Student: The starting design is a 64-residue minibinder: QEDDFVIKDKEKFLEQIDDEEIREELKEALAESSEAVIEVLEKYAEKKGYKLEKTEYGIVKLSR

Its target is an ATP-binding cassette domain-containing protein from the Streptococcus dysgalactiae group, or possibly one domain of it: MQLDSQLTAFEFVQEQSNQDSRLILNYLAMMGIPYQKAHQKIASLSGSERVRLALVGAMLGDHQLLILDEPTNYLDLVAMEALERCLKEYPYPFVLVSHDQQFVSSVVNRCYVIRDGRLEQIDKDHF

The two are predicted to dock like this:
Amino acid sequence: MQLDSQLTAFEFVQEQSNQDSRLILNYLAMMGIPYQKAHQKIASLSGSERVRLALVGAMLGDHQLLILDEPTNYLDLVAMEALERCLKEYPYPFVLVSHDQQFVSSVVNRCYVIRDGRLEQIDKDHF
Amino acid sequence: QEDDFVIKDKEKFLEQIDDEEIREELKEALAESSEAVIEVLEKYAEKKGYKLEKTEYGIVKLSR
């Protein structure tokens, strides 16, 4: 699915998304892919930039549900901070599985944890 | 047991499922584990002809 290096970063997200161009470019910029790079071909992006591009595509794609399963285990500091910024503004529901308390506290104000087979709502300060 | 399973806007998350049986299964899975949630979503995707995509970055998304 990620294959098409003939696309620009912007086109890659645009093909997957119903969002307008302004929002797409804003998310790309938050992920460290500014306007000039967003219009460059994916083949010209670094590996780290491609990871961040994939995240934007996943977040803004035309999908029903989003689950983030220990995403911080796969990301360098730059990508992790970028994801944090994007998730803070992300207006849709998502599930996050993470033991990184600082990351969780940064992106959600309320969370639910599994205790004794039950989903319990807690404040982020008690995480 | 120390890993947290966190959900933003649980009711809105569940409302995105357009199949009552799957929605009820998902409610139960949310009280169990992320693996249980993914299993239910795999069943939903097969039932509806949707795509469940898993990336190397821990992102799982369901799309039509």

How does the binder sit?

Tutor: All the structures and outcomes here are computed predictions, untested by experiment. Two binder strands pair with the target through backbone hydrogen bonds. The first, from Asp4 to Lys8, runs along target Phe94 to Ser98. The third, from Gly58 to Leu62, follows target Gln64 to Asp69. From the binder's first helix, Phe13 rests against target Leu65, Pro93 and Val95.

Student: With that as the parent sequence, what does Phe13Arg + Gln16Arg + Glu32Asp do?

Tutor: It scores below the parent sequence. The variant cannot be placed reliably, so its contacts are unknown. Binder Phe13 and Gln16 both originally touch target Leu65, and two charged arginines may suit that hydrophobic surface poorly, though their effect is not separated from that of Glu32Asp.

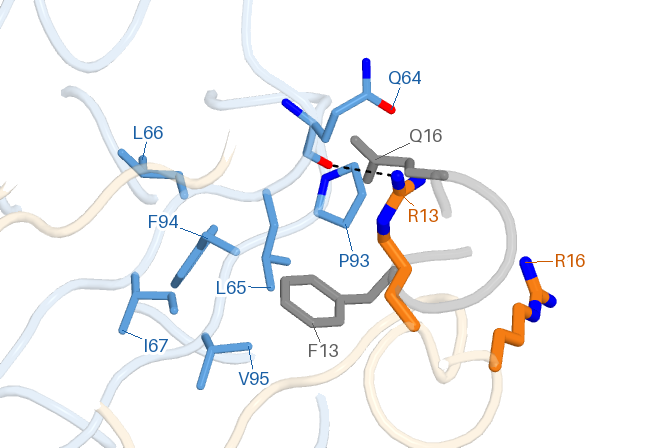
Phe13Arg and Gln16Arg near target Leu65, Pro93 and Val95, with old side chains gray, new ones orange and target residues blue. Only one of the repeated predictions is pictured each time, with dashes for its possible hydrogen bonds; some don't hold up in repeat predictions, and the text doesn't count them.

Student: What about Asp3His + Leu30Tyr + Lys61Arg?

Tutor: It scores about level with the parent sequence, which stays. Binder His3 removes a negative charge near target Glu70, Tyr30 settles against target Val95, and Arg61 adds hydrogen bonds to the target backbone at Gly57 and Ala58. These plausible gains bring no net benefit, and the contacts don't say why.

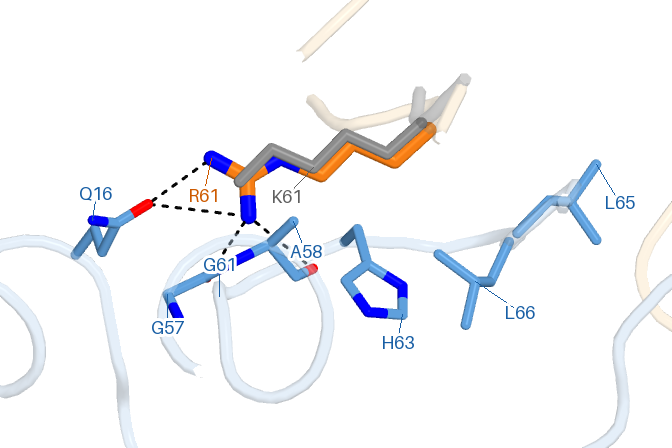
Lys61Arg with target Gln16, Gly57, Ala58 and His63.

Student: And Asp4Ser + Lys61Val + Leu62Ala?

Tutor: These replacements are expected to hurt. No dependable binding arrangement emerges. Shorter side chains might give up the contacts of binder Lys61 with target His63 and binder Leu62 with target Leu65, but any of the three could be responsible.

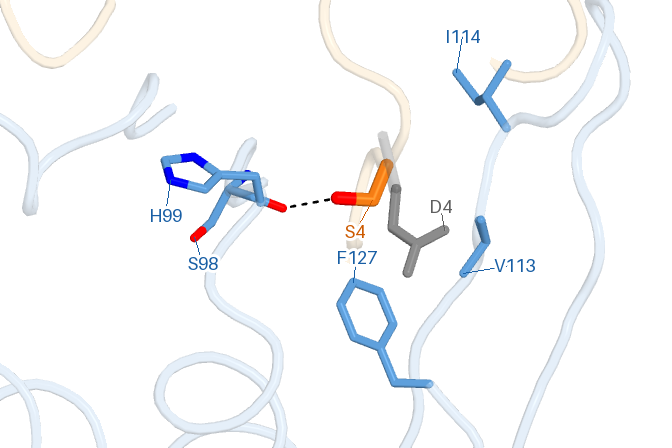
Asp4Ser beside target Ser98, His99 and Val113.

Student: How does Asp4Tyr fare?

Tutor: This variant is expected to be a stronger binder, and it becomes the parent sequence. Binder position 4 keeps its backbone hydrogen bond with target Ser98, while the new ring lies against target His99, Gln101, Val104, Cys111, Val113 and Ile122. Tyrosine probably fills a partly hydrophobic site that a short, charged aspartate cannot use. Nearby, binder Glu2 gains a salt bridge to target Arg115, and binder Phe5 a backbone hydrogen bond with target Tyr112.

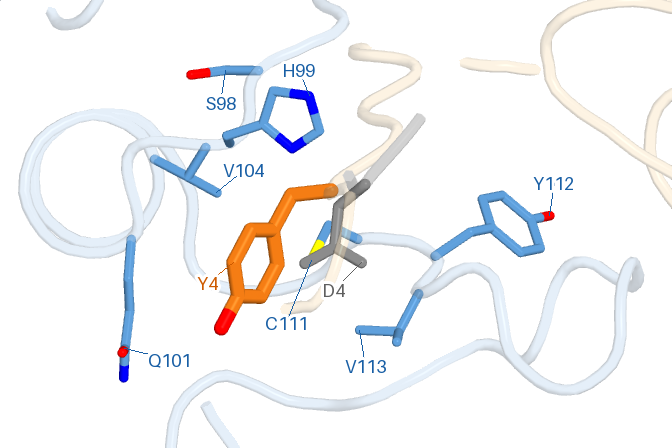
Asp4Tyr among target His99, Gln101, Val104, Cys111 and Val113.

Student: What comes of Val6Trp + Asp9Trp + Tyr57Val?

Tutor: It is far inferior by the score, and its placement is uncertain. In the parent sequence, binder Val6 fits against target Leu96 and Val108, where tryptophan may be too bulky. Valine may also fail to cover target Val51, Leu55 and Tyr74 as binder Tyr57 does.

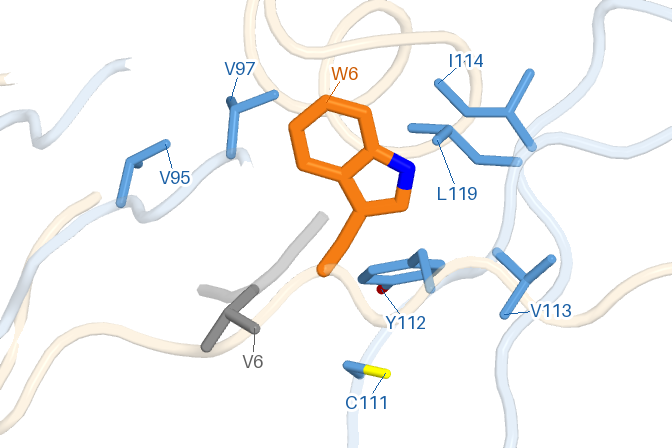
Val6Trp laid onto the earlier design's pose, with target Val95, Val97 and Tyr112.

Student: Does Asp3Glu change anything?

Tutor: It is expected to make little difference and is not kept. Binder residue 3 trades its hydrogen bond and packing with target His99 for contact with target Val97. Either acid leaves a negative charge close to target Glu70.

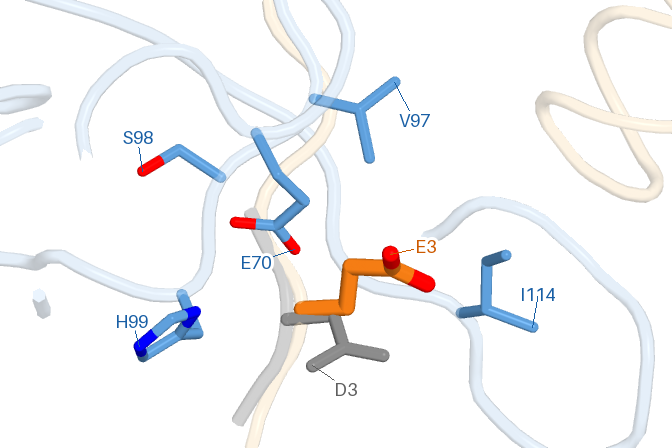
Asp3Glu near target Glu70, Val97 and His99.

Student: What about Asp3Asn + Thr55Asn + Lys61Gln?

Tutor: It scores above the parent sequence, and all three replacements carry forward. Binder Asn3 touches target Val97 without putting a like charge beside target Glu70. Binder Gln61 keeps contact with target His63 and adds Ala58, while position 55 has no consistent contact before or after. Relief of repulsion is a reasonable guess, but no replacement is isolated, and the earlier variant containing His3 removes that charge with no net gain.

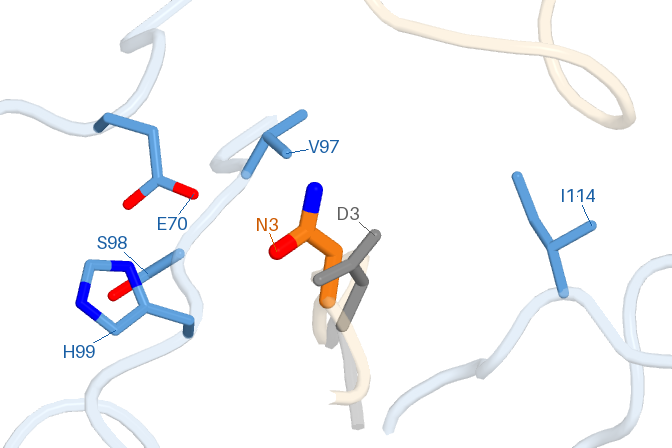
Asp3Asn with target Glu70, Val97 and His99.

Student: How about Val6Glu + Lys8His + Glu32Arg?

Tutor: That variant is expected to be a much weaker binder. The strand pairing survives, but binder Glu6 puts a carboxylate against target Phe94, Leu96 and Val108, where shedding its water is probably costly. Binder His8 also loses lysine's hydrogen bond to the backbone of target Tyr90 and its contacts with Pro91 and Tyr92. Binder residue 32 only grazes the target either way.

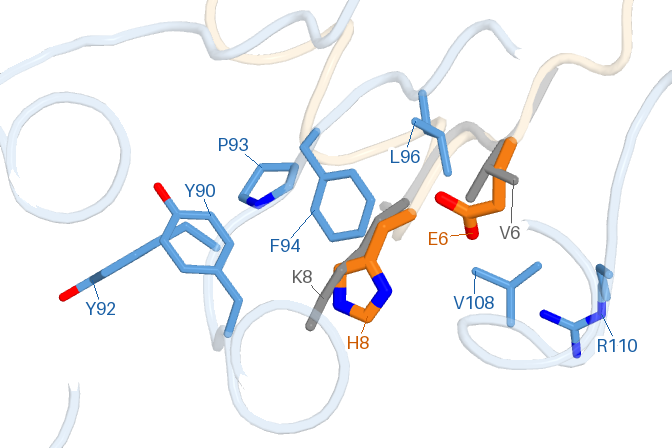
Val6Glu and Lys8His with target Tyr90, Phe94, Leu96 and Val108.

Student: And Tyr50Leu + Val60Leu?

Tutor: The pair is inferior by the score. Binder Leu60 keeps the backbone bond to target Ile67 and adds packing against Ile67 and Asp69, while binder residue 50 stays peripheral. Elsewhere, binder Asn3, Tyr4 and Phe5 lose contact with target Val97, Phe127 and Ile114, respectively. Other contacts form, so the cause is unclear.

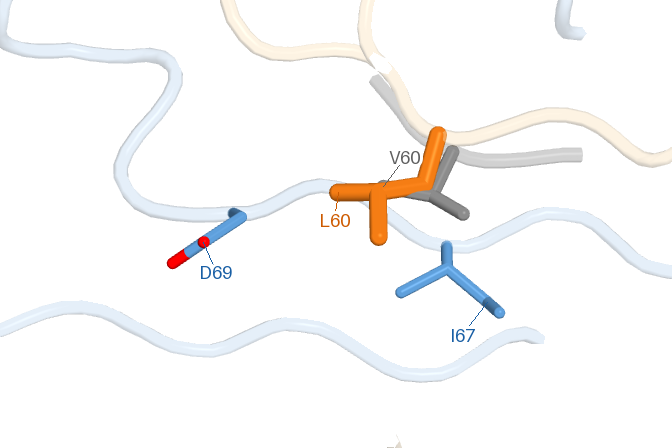
Val60Leu beside target Ile67 and Asp69.

Student: What does Asn3Glu + Phe5Ile + Val37Ile do?

Tutor: It scores about the same, so the parent sequence stands. Binder Glu3 restores the like charge near target Glu70. Binder Ile5 keeps the backbone bond with target Tyr112 and contact with Ile114, but lacks the ring's packing against Val97 and Tyr112. Binder Ile37 hardly reaches the target. The replacements could each be neutral, or could offset one another.

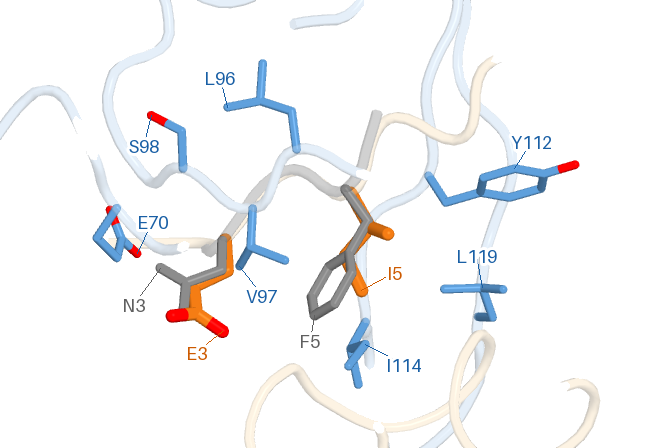
Phe5Ile and Asn3Glu with target Glu70, Val97, Tyr112 and Ile114.

Student: How does Glu2Arg + Ile59Arg compare?

Tutor: It scores far below the parent sequence. At binder position 2, a salt bridge with target Arg115 turns into a meeting of positive charges. Binder Ile59 nestles against target Leu55, Ala58 and Leu68, whereas arginine only brushes that hydrophobic region. Both changes look unfavorable, and their shares cannot be separated.

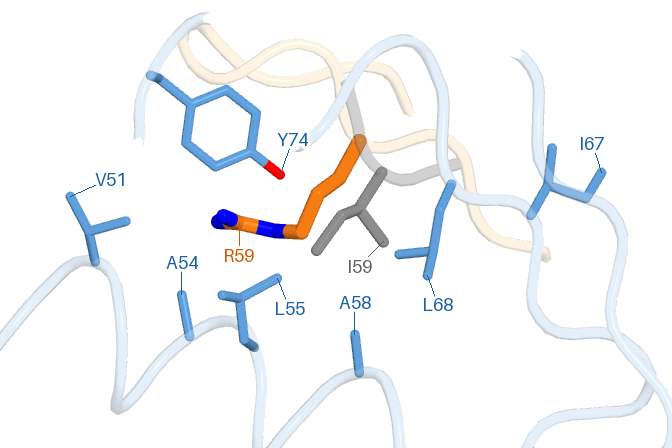
Ile59Arg near target Leu55, Ala58 and Leu68.

Student: What of Gln16Glu + Tyr57Asp?

Tutor: Together they are expected to hurt a great deal. Binder Gln16 hydrogen-bonds with target Gln64 and lies against Leu65, and glutamate loses these contacts, perhaps because its side chain cannot donate a hydrogen bond to the backbone. Binder Asp57 also gives up tyrosine's packing against target Val51.

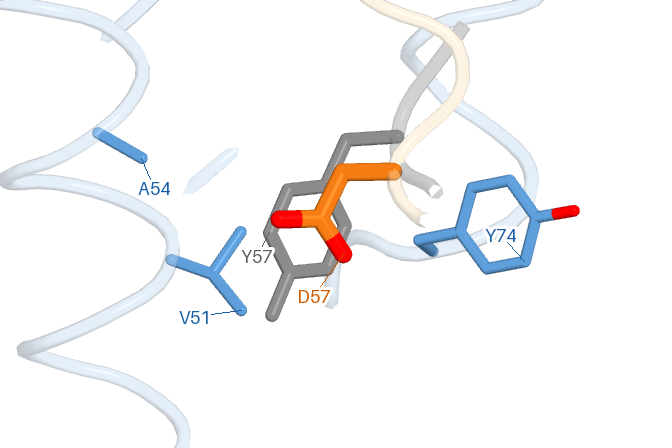
Tyr57Asp with target Val51, Ala54 and Tyr74.

Student: And Phe5Ile + Asn55Ser?

Tutor: This variant is superior by the score and becomes the parent sequence. Binder Ile5 holds on to target Tyr112 and Ile114 but leaves Val97, and binder Ser55 just grazes target Met1. Binder Leu30 gains contact with target Val95, while some other contacts disappear. Isoleucine's preference for strands might contribute, if the accompanying replacements mask it in the earlier Ile5 variant, but the contacts give no clear explanation.

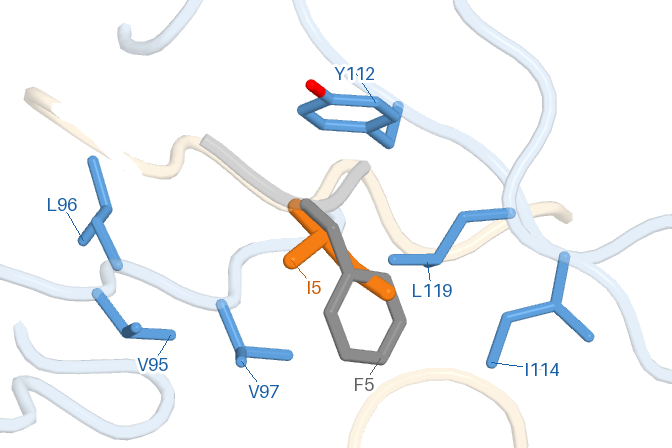
Phe5Ile among target Val97, Tyr112 and Ile114.

Student: What happens with Ser34Lys + Val60Met + Leu62Ile?

Tutor: A much weaker binder is expected. Binder Lys34 exchanges serine's hydrogen bond to target Asp69 for a salt bridge, Met60 adds packing against target Ile67, and Ile62 keeps leucine's contacts. Binder residues 3 to 5 lose some packing, as in the variant containing Leu60, so extra bulk at position 60 may shift the fit. The contacts hardly account for so large a drop.

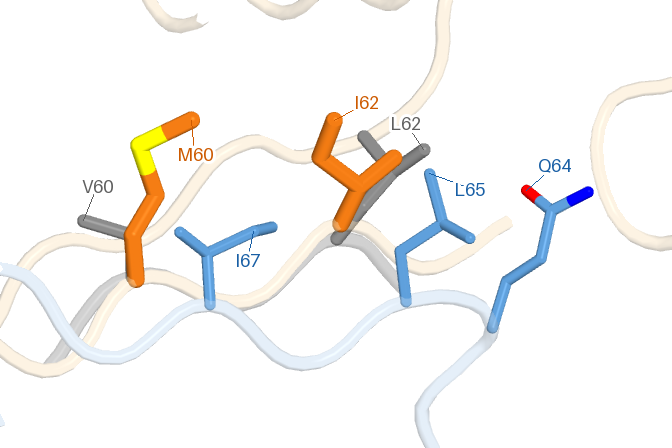
Leu62Ile and Val60Met with target Gln64, Leu65 and Ile67.

Student: How about Phe13Asp + Ile17Glu + Ile59Val?

Tutor: It is far inferior by the score, with no trustworthy model of the complex. In the parent sequence, binder Phe13 and Ile17 cover target Leu65, and the ring also reaches target Ile67, Pro93, Phe94 and Val95. Two acids probably suit this patch badly, and binder Val59 offers less hydrophobic surface than isoleucine.

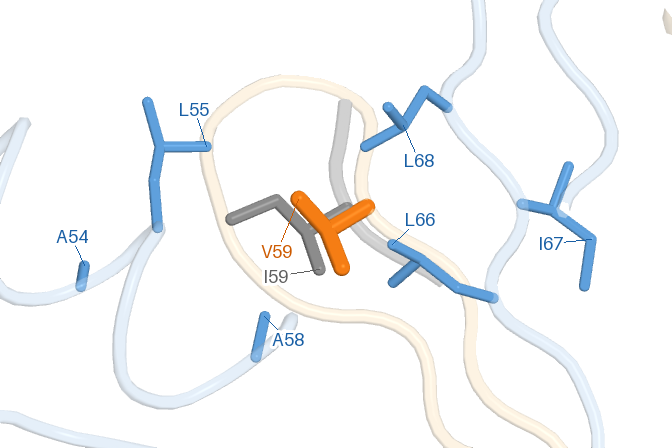
Ile59Val beside target Leu55, Ala58 and Leu68.

Student: And Ile7Gln + Asp9Leu + Ser34Thr?

Tutor: It scores far below the parent sequence, and where it would sit is unresolved. Binder Ile7 ordinarily lies against target Val95 and Tyr112, where polar glutamine may fit poorly. The contact of binder Asp9 with target Pro93 and the hydrogen bond of binder Ser34 to target Asp69 could suffer too.

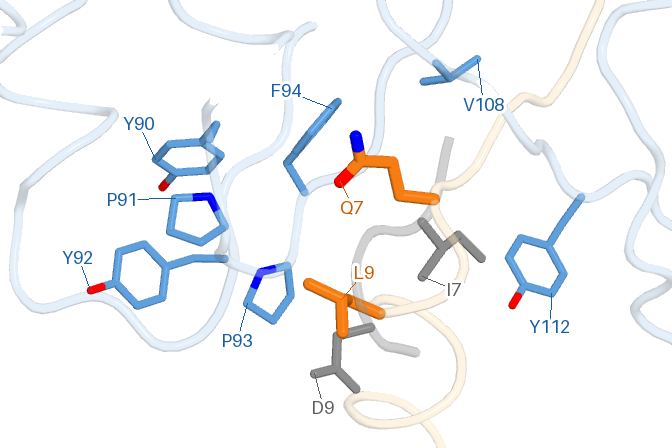
Ile7Gln and Asp9Leu near target Pro93, Phe94 and Tyr112.

Student: Which design is best overall?

Tutor: The one carrying Asp3Asn + Asp4Tyr + Phe5Ile + Thr55Ser + Lys61Gln relative to the start. It scores far above the starting design, and its interface is predicted with confidence. Its sequence is: QENYIVIKDKEKFLEQIDDEEIREELKEALAESSEAVIEVLEKYAEKKGYKLEKSEYGIVQLSR

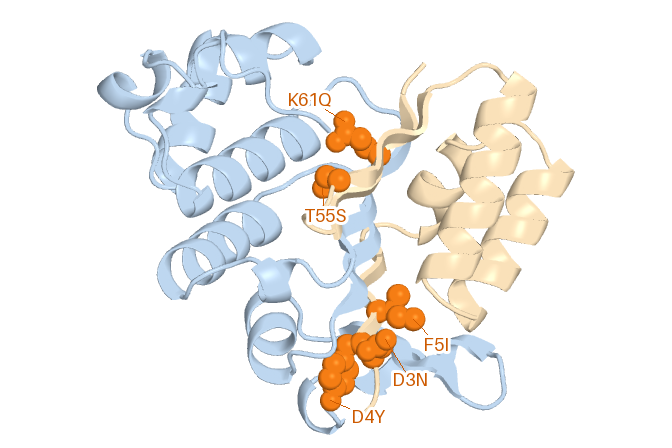
The whole final complex, with the target pale blue, the binder pale orange and side chains that differ from the start as orange spheres.

Student: So what does this target want from a binder?

Tutor: The predictions favor two strands, binder residues 4 to 8 and 58 to 62, that pair with the target backbone and cover the neighboring hydrophobic surfaces. The clearest preference is for tyrosine over aspartate at binder position 4, the only gain traced to a single replacement.

The other preferences are inferred from combined replacements. On the binder, the predictions favor branched hydrophobic side chains at 5, 6, 7 and 59, aromatic rings at 13 and 57, and nonpolar residues at 17 and 62 over target Leu65. Around that core, they favor an acid at 2 facing target Arg115, glutamine at 16 beside target Gln64, and perhaps neutral amides at 3 and 61.

They disfavor charges at binder positions 6, 13, 57 and 59, a positive charge at 2, and possibly anything larger than valine at 60, even when it adds local contacts.